Scientist: The target is a TusA family sulfurtransferase from Acetobacteraceae, and the site is a mostly helical surface with an adjoining loop.

Target sequence: MLKSMSDQPDQQLDIRSETCPMTFVRTRLKLDRMAKGELLEVLYAGEEPARNLPKTATEQGHAVILHEEGRLIIRKG

Starting nanobody: DVQLVESGGGLVQPGGSLRLSCAASGRTSSIFFMGWFRQAPGKEREFIGAIEWDGSDTYYALSEYGRFTISRDNSKNTLYLQMNSLRPEDTAVYYCAAIVLLNPETGELKQYWGQGTLVTVSS

Predicted structure:
Amino acid sequence: MLKSMSDQPDQQLDIRSETCPMTFVRTRLKLDRMAKGELLEVLYAGEEPARNLPKTATEQGHAVILHEEGRLIIRKG
Amino acid sequence: DVQLVESGGGLVQPGGSLRLSCAASGRTSSIFFMGWFRQAPGKEREFIGAIEWDGSDTYYALSEYGRFTISRDNSKNTLYLQMNSLRPEDTAVYYCAAIVLLNPETGELKQYWGQGTLVTVSS
Repeated sequence: MLKSMSDQPDQQLDIRSETCPMTFVRTRLKLDRMAKGELLEVLYAGEEPARNLPKTATEQGHAVILHEEGRLIIRKG
Repeated sequence: DVQLVESGGGLVQPGGSLRLSCAASGRTSSIFFMGWFRQAPGKEREFIGAIEWDGSDTYYALSEYGRFTISRDNSKNTLYLQMNSLRPEDTAVYYCAAIVLLNPETGELKQYWGQGTLVTVSS
């Protein structure tokens, strides 16, 4: 099965119904509350989160592990 | 509660500059982000950009190619929007918004809005 003990350690974040700034605000809030090394899956909609979320996560010291249309996986740094 | 009061709107010629201010009052210690939006007649409200209230990170909408700058006064609870090279399509009501972290334990957020300030760009 695709679930291991730590694959989704804290949360999956679904922000497909959100618009900026709530898209990056909620992502930032979730990451702030996660332990280093944990993975956050973010489901989003639209071009602006597609560009801004990876950029802001990287600027804040996290790693973008996967980025596909509407879906982002960020490892807490 | 947080109260937001925008100021600085008005009539400006194309190519001109204008600085908007947003004064925050009330329980401002809980503010997480502040930002600017605008709404032109007949259009949906558009995000301009935001700043982390206790940090220096700033976020801009993809449609703003460096003409607008968001800043804050560290000694005041005031957010600024500097607008340069203004065009007629920038005509809109500009809104200040604050995002407050109501409960750090649960992550509950609440968004507050100002009443808006009108910017008209016309000859």

Colleague: These binders have never been made or assayed, so all structures and binding effects are predictions. Numbering runs sequentially along each chain and follows no antibody scheme.

Scientist: What happens with F32I in the binder's CDR1 and D57T in CDR2?

Colleague: Predicted binding stays about the same, so the starting nanobody remains the working design. The smaller I32 keeps target L29 but loses V25, while T57 settles against target T56. The loss and gain may offset each other.

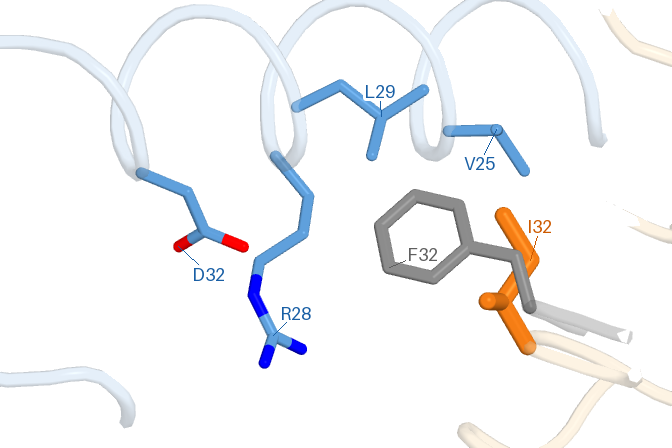
F32I near target V25, R28, L29 and D32, with the old side chain gray, the new one orange and target residues blue. Throughout, dashed lines are the polar contacts of just the one model drawn; some don't hold up in repeat predictions, and the text doesn't count them.

Scientist: And A50G in CDR2 with L101G in CDR3?

Colleague: This variant is predicted to impair binding. A50 only grazes target F24, whereas L101 rests on target L29. Glycines remove those side chains and may loosen the backbone, but the variant cannot be placed reliably, so its contacts are unknown.

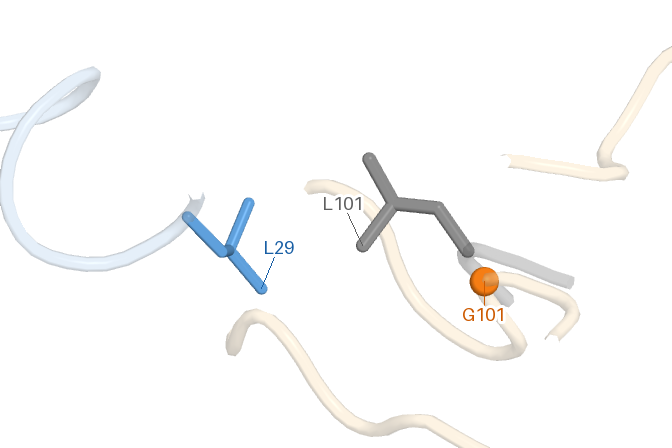
L101G beside target L29.

Scientist: What about F32G, F33M, Y59I and T106S, spread over all three CDRs?

Colleague: Together they are predicted to impair binding. No dependable binding geometry emerges. The three original rings cover target F24, V25, R28, L29 and T56 between them, so losing aromatic surface is a plausible cause.

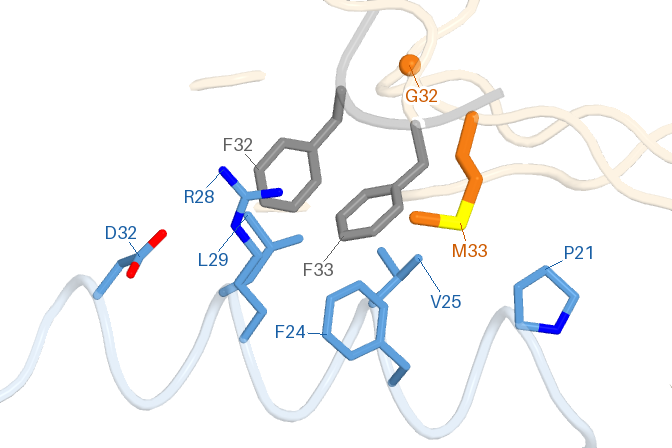
F33M and F32G with target P21, F24, V25, R28, L29 and D32.

Scientist: Suppose CDR3 takes L101N and G107E.

Colleague: That pair is predicted to impair binding. A polar asparagine probably suits target L29 less well than leucine does. G107 lies near target L29 and R33, but the variant's placement is too uncertain to say what glutamate does there.

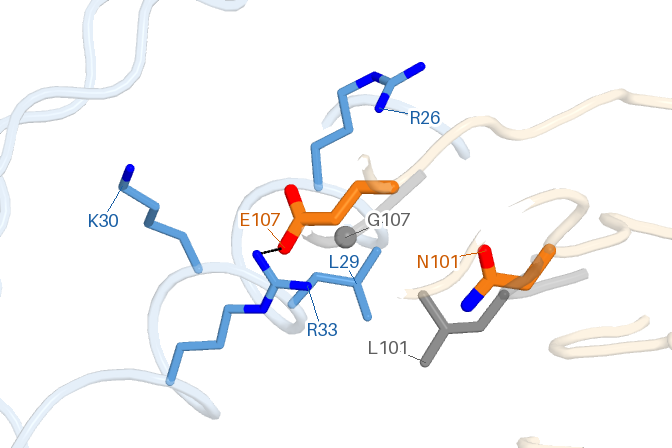
G107E and L101N near target R26, L29, K30 and R33.

Scientist: How does F32P fare alongside A50S, E52R and Y59W in CDR2?

Colleague: Impaired binding is the prediction. Binder E52 forms a salt bridge with target R28, and arginine replaces it with likely repulsion, despite reaching target D32. W59 still lies against target F24 and T56 but lacks the tyrosine's hydrogen bond to Q60.

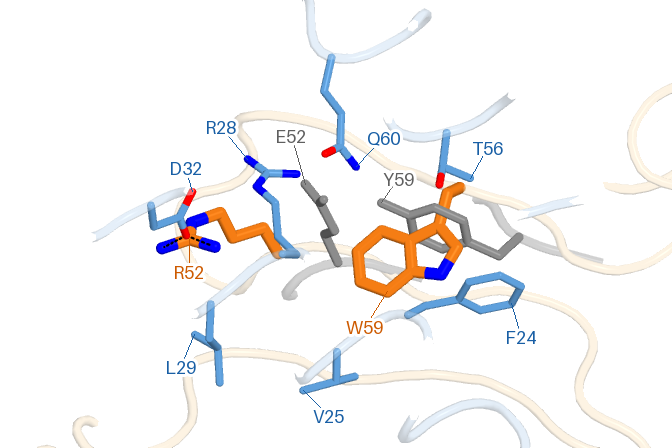
Y59W and E52R among target residues including F24, R28, D32, T56 and Q60.

Scientist: What do D57S and the CDR3 mutation I99W do?

Colleague: They are predicted to improve binding, and this variant becomes the working design. D57 hardly engages the target, whereas the small, neutral serine fits against target T56 and hydrogen-bonds to E59 and Q60. W99 keeps target P21 and M22 but loses V25. Binder D54 also gains a salt bridge to target R28. Neither mutation can be credited alone.

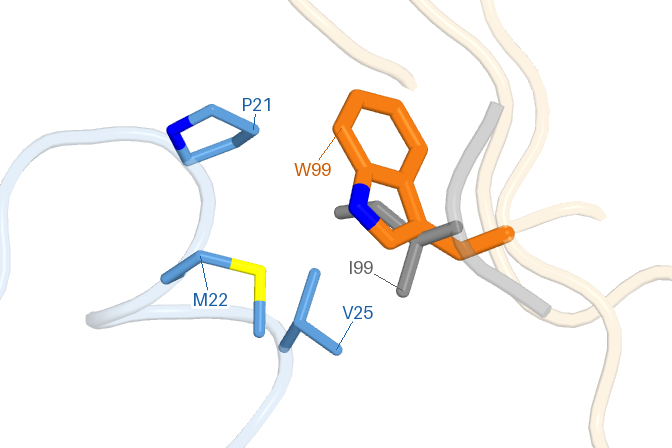
I99W beside target P21, M22 and V25.

Scientist: From there, what about A50Y and T58W in CDR2, with E105W and T106M in CDR3?

Colleague: The set is predicted to impair binding. Y50 reaches target F24 and W58 meets target E59, but backbone hydrogen bonds to target K55 and R33 disappear. Binder S56 and S57 lose hydrogen bonds too, suggesting that the added bulk disturbs CDR2's fit.

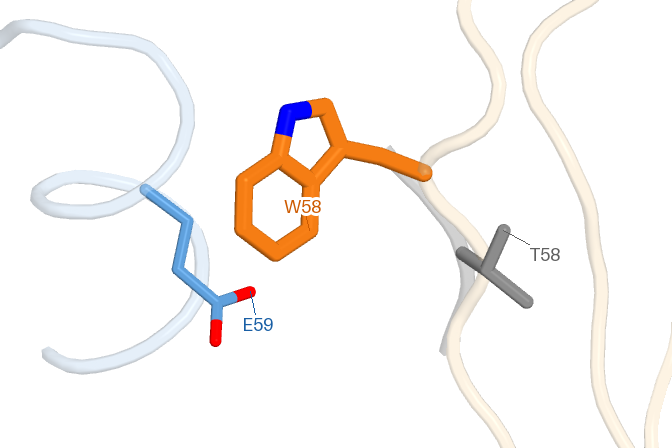
T58W near target E59, with the old binder overlaid on the new pose.

Scientist: And F32T, S56I and Y59I, with L109Y in CDR3?

Colleague: These are also predicted to impair binding. Positions 32, 56 and 59 all disengage, giving up aromatic packing and the serine's hydrogen bond to target R28. Y109 touches target M22 instead of L29, which apparently does not compensate.

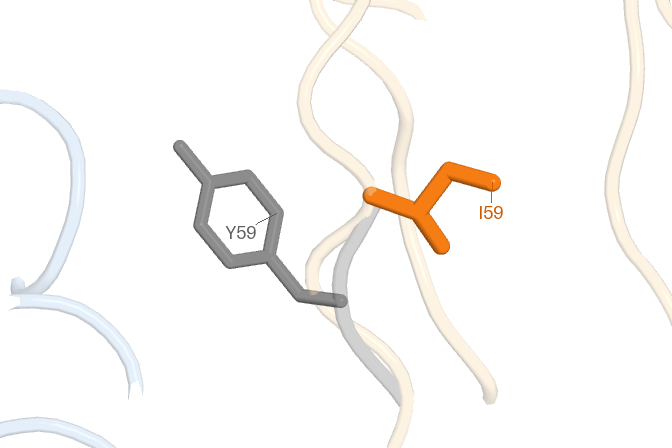
Y59I, with the old binder overlaid on the new pose.

Scientist: What if W99I restores isoleucine, together with G107E?

Colleague: Predicted binding is essentially unchanged, and the working design stays. I99 regains target V25, and E107 forms a salt bridge with target R33. The contacts do not explain why these additions bring no benefit, but tryptophan appears dispensable.

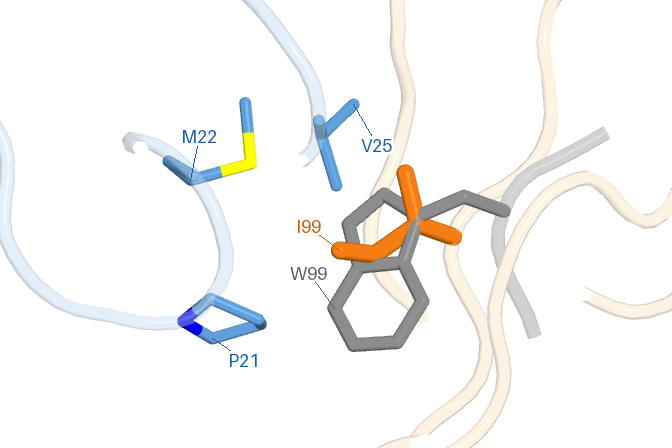
W99I beside target P21, M22 and V25.

Scientist: How about two tyrosines, F32Y and A50Y?

Colleague: They are predicted to impair binding. Y32 hydrogen-bonds to target D32 but leaves V25 and R28. Y50 meets target F24 while binder F33 loses it, and S57 loses its hold on target T56 and Q60. The new rings may displace more useful contacts.

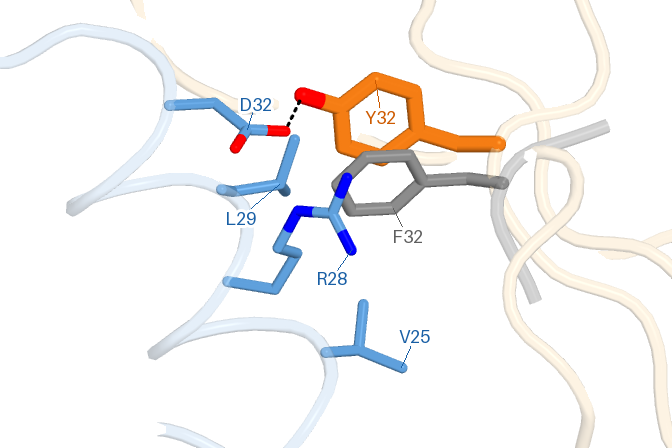
F32Y near target V25, R28, L29 and D32.

Scientist: What comes of I31R in CDR1, E52D in CDR2, and W99I and P104R in CDR3?

Colleague: This combination is predicted to improve binding greatly and becomes the working design. Where I31 has no stable contact, R31 forms a salt bridge with target D32. The shorter D52 keeps the bridge to target R28 and adds contact with F24, while I99 trades target P21 for V25. R104 retains the backbone hydrogen bond to target R33, although it brings two positive charges close.

Elsewhere, binder F32 lets go of the target as F33, A50 and W53 gain contacts. The benefit may come from this broader rearrangement, and no single mutation is isolated.

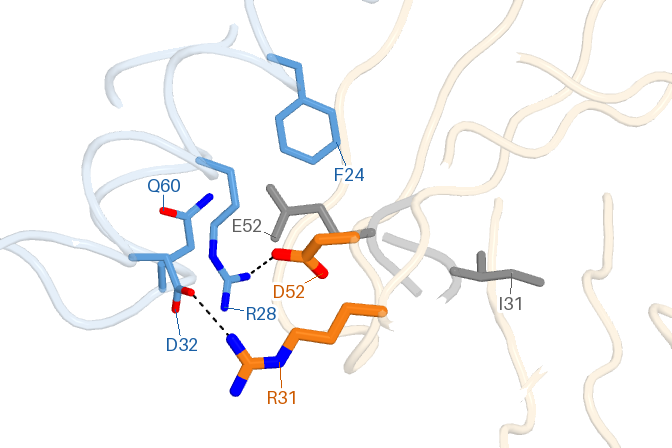
E52D and I31R with target F24, R28, D32 and Q60.

Scientist: On that background, what do I51L and Y59S in CDR2 do?

Colleague: They are predicted to impair binding severely. In the working design, Y59 hydrogen-bonds to target T23 and E48 and nestles among F24, P49, N52, L53 and T56. Serine keeps only target F24 and N52. Position 51 just brushes the target either way, so the missing ring is the likelier cause.

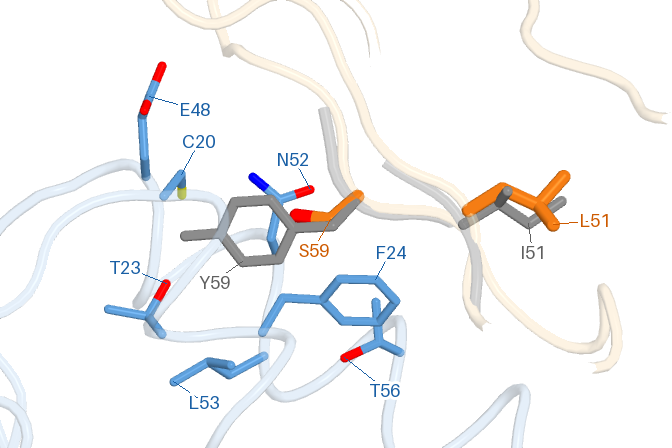
Y59S and I51L among target residues including T23, F24, E48 and N52.

Scientist: And the neighboring pair T58Y and Y59V?

Colleague: The prediction is a large impairment of binding. Y58 keeps a backbone hydrogen bond to target K55, but loses threonine's other bonds to K55 and E59. V59 touches target C20, F24 and N52, yet has neither tyrosine's reach nor its hydroxyl.

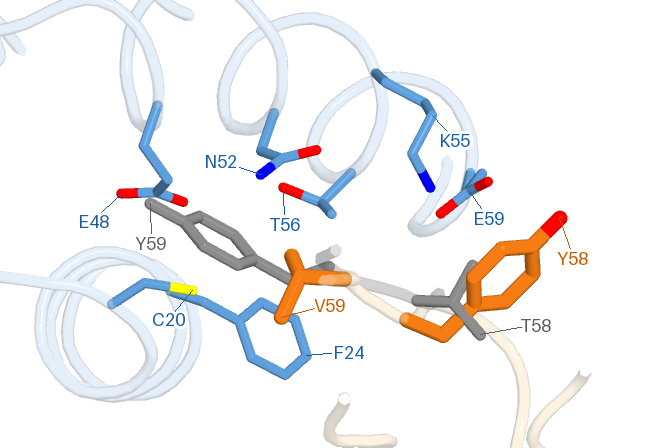
Y59V and T58Y near target residues including F24, E48, K55 and E59.

Scientist: What about R31I, S57T, R104E and G107E?

Colleague: This variant is predicted to impair binding sharply. I31 cannot pair with target D32, and T57 gives up serine's close fit at target T56, E59 and Q60. E104 removes the like-charge pairing with target R33, and E107 bridges to target K30 and R33, but those changes seem insufficient.

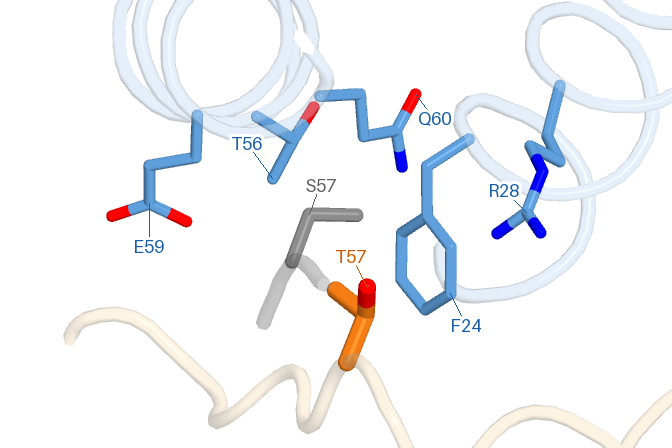
S57T with target F24, R28, T56, E59 and Q60.

Scientist: Suppose the mutations are Y59R and I99G.

Colleague: Binding is predicted to be heavily impaired. R59 only skims target T56 and E59, and glycine leaves no side chain for target M22 and V25. The binder shifts, and its R31 parts from target D32, perhaps because two anchors vanish together.

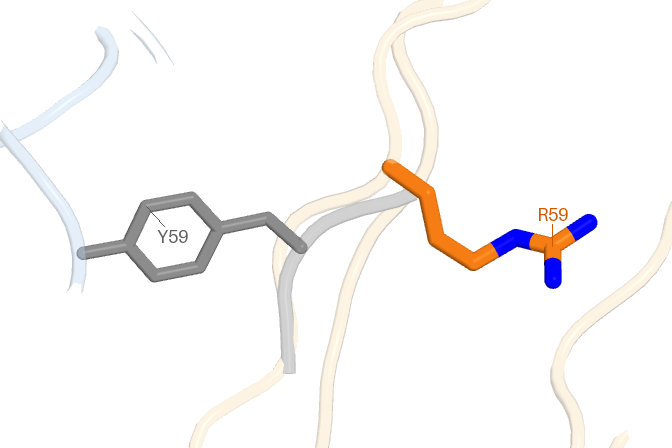
Y59R, with the old binder overlaid on the new pose.

Scientist: How does S29F in CDR1 do with R31I, D54S and R104P?

Colleague: These are predicted to impair binding greatly. Salt bridges from R31 to target D32 and from D54 to target R28 both go, a plausible cause. Binder position 29 has no lasting contact either way, and P104 preserves the backbone hydrogen bond to target R33.

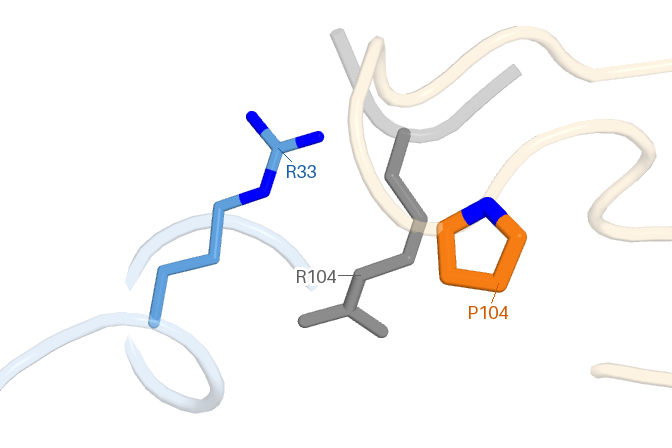
R104P beside target R33.

Scientist: And S56R with G107T?

Colleague: Predicted binding holds roughly level, so neither is carried forward. Position 56 swaps a hydrogen bond to target R28 for one to the backbone of Q60. T107 loses the backbone bond to target R26, while binder Y65 gains contact with target R51. These exchanges may balance.

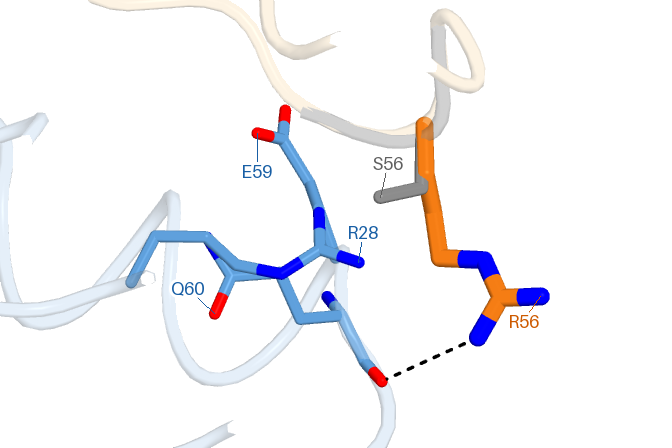
S56R near target R28, E59 and Q60.

Scientist: What happens with Y59L and R104I?

Colleague: The pair is predicted to impair binding strongly. Leucine contacts target C20, P21, F24 and N52 but cannot make tyrosine's hydrogen bonds to T23 and E48. I104 leans on target R33 without the backbone bond. Hydrophobic contact alone seems a poor substitute.

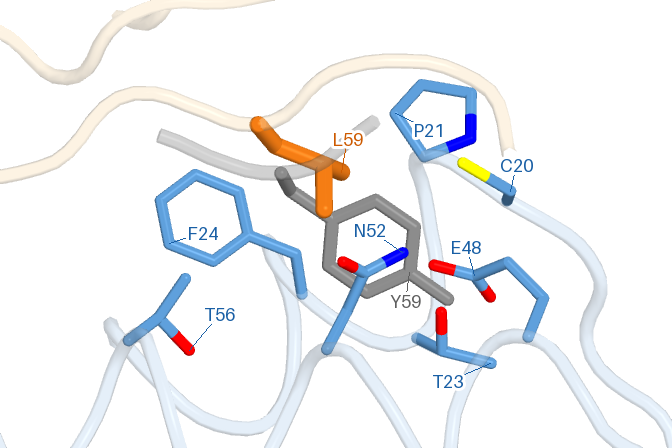
Y59L among target residues including T23, F24, E48 and N52.

Scientist: Which design comes out best overall?

Colleague: The working design carrying I31R, E52D, D57S and P104R, with position 99 back at isoleucine. It is predicted to bind far better than the start.

Its sequence: DVQLVESGGGLVQPGGSLRLSCAASGRTSSRFFMGWFRQAPGKEREFIGAIDWDGSSTYYALSEYGRFTISRDNSKNTLYLQMNSLRPEDTAVYYCAAIVLLNRETGELKQYWGQGTLVTVSS

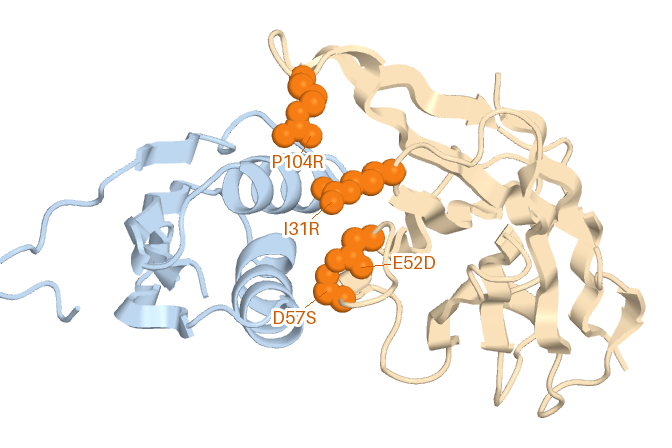
The whole final complex, with the target pale blue, the binder pale orange and side chains that differ from the start as orange spheres.

Scientist: So what does this target want from a binder?

Colleague: The predictions favor an interface centered on CDR2, though each preference is inferred from mutations made in groups. Binder Y59 supplies both a ring and a hydroxyl around target T23, F24 and E48, and every variant replacing it fares worse. Beside it, small polar S57 and T58 hydrogen-bond along the target helix bearing K55, E59 and Q60.

They also favor matched charges, with binder D52 and D54 around target R28, and binder R31 opposite target D32. Hydrophobic F33, I99, L101 and L109 cover the target's M22, V25 and L29, while framework F37 and F47 cover target P21. Binder R104 holds target R33 through a backbone bond, and the contacts show no reason to prefer its positive charge.

The predictions argue against a positive residue at binder position 52, tyrosine at 50, large rings at 58, and stripping the hydrophobic side chains from 99 or 101. An extra contact is not favored when it comes at the expense of CDR2's hydrogen bonds and salt bridges.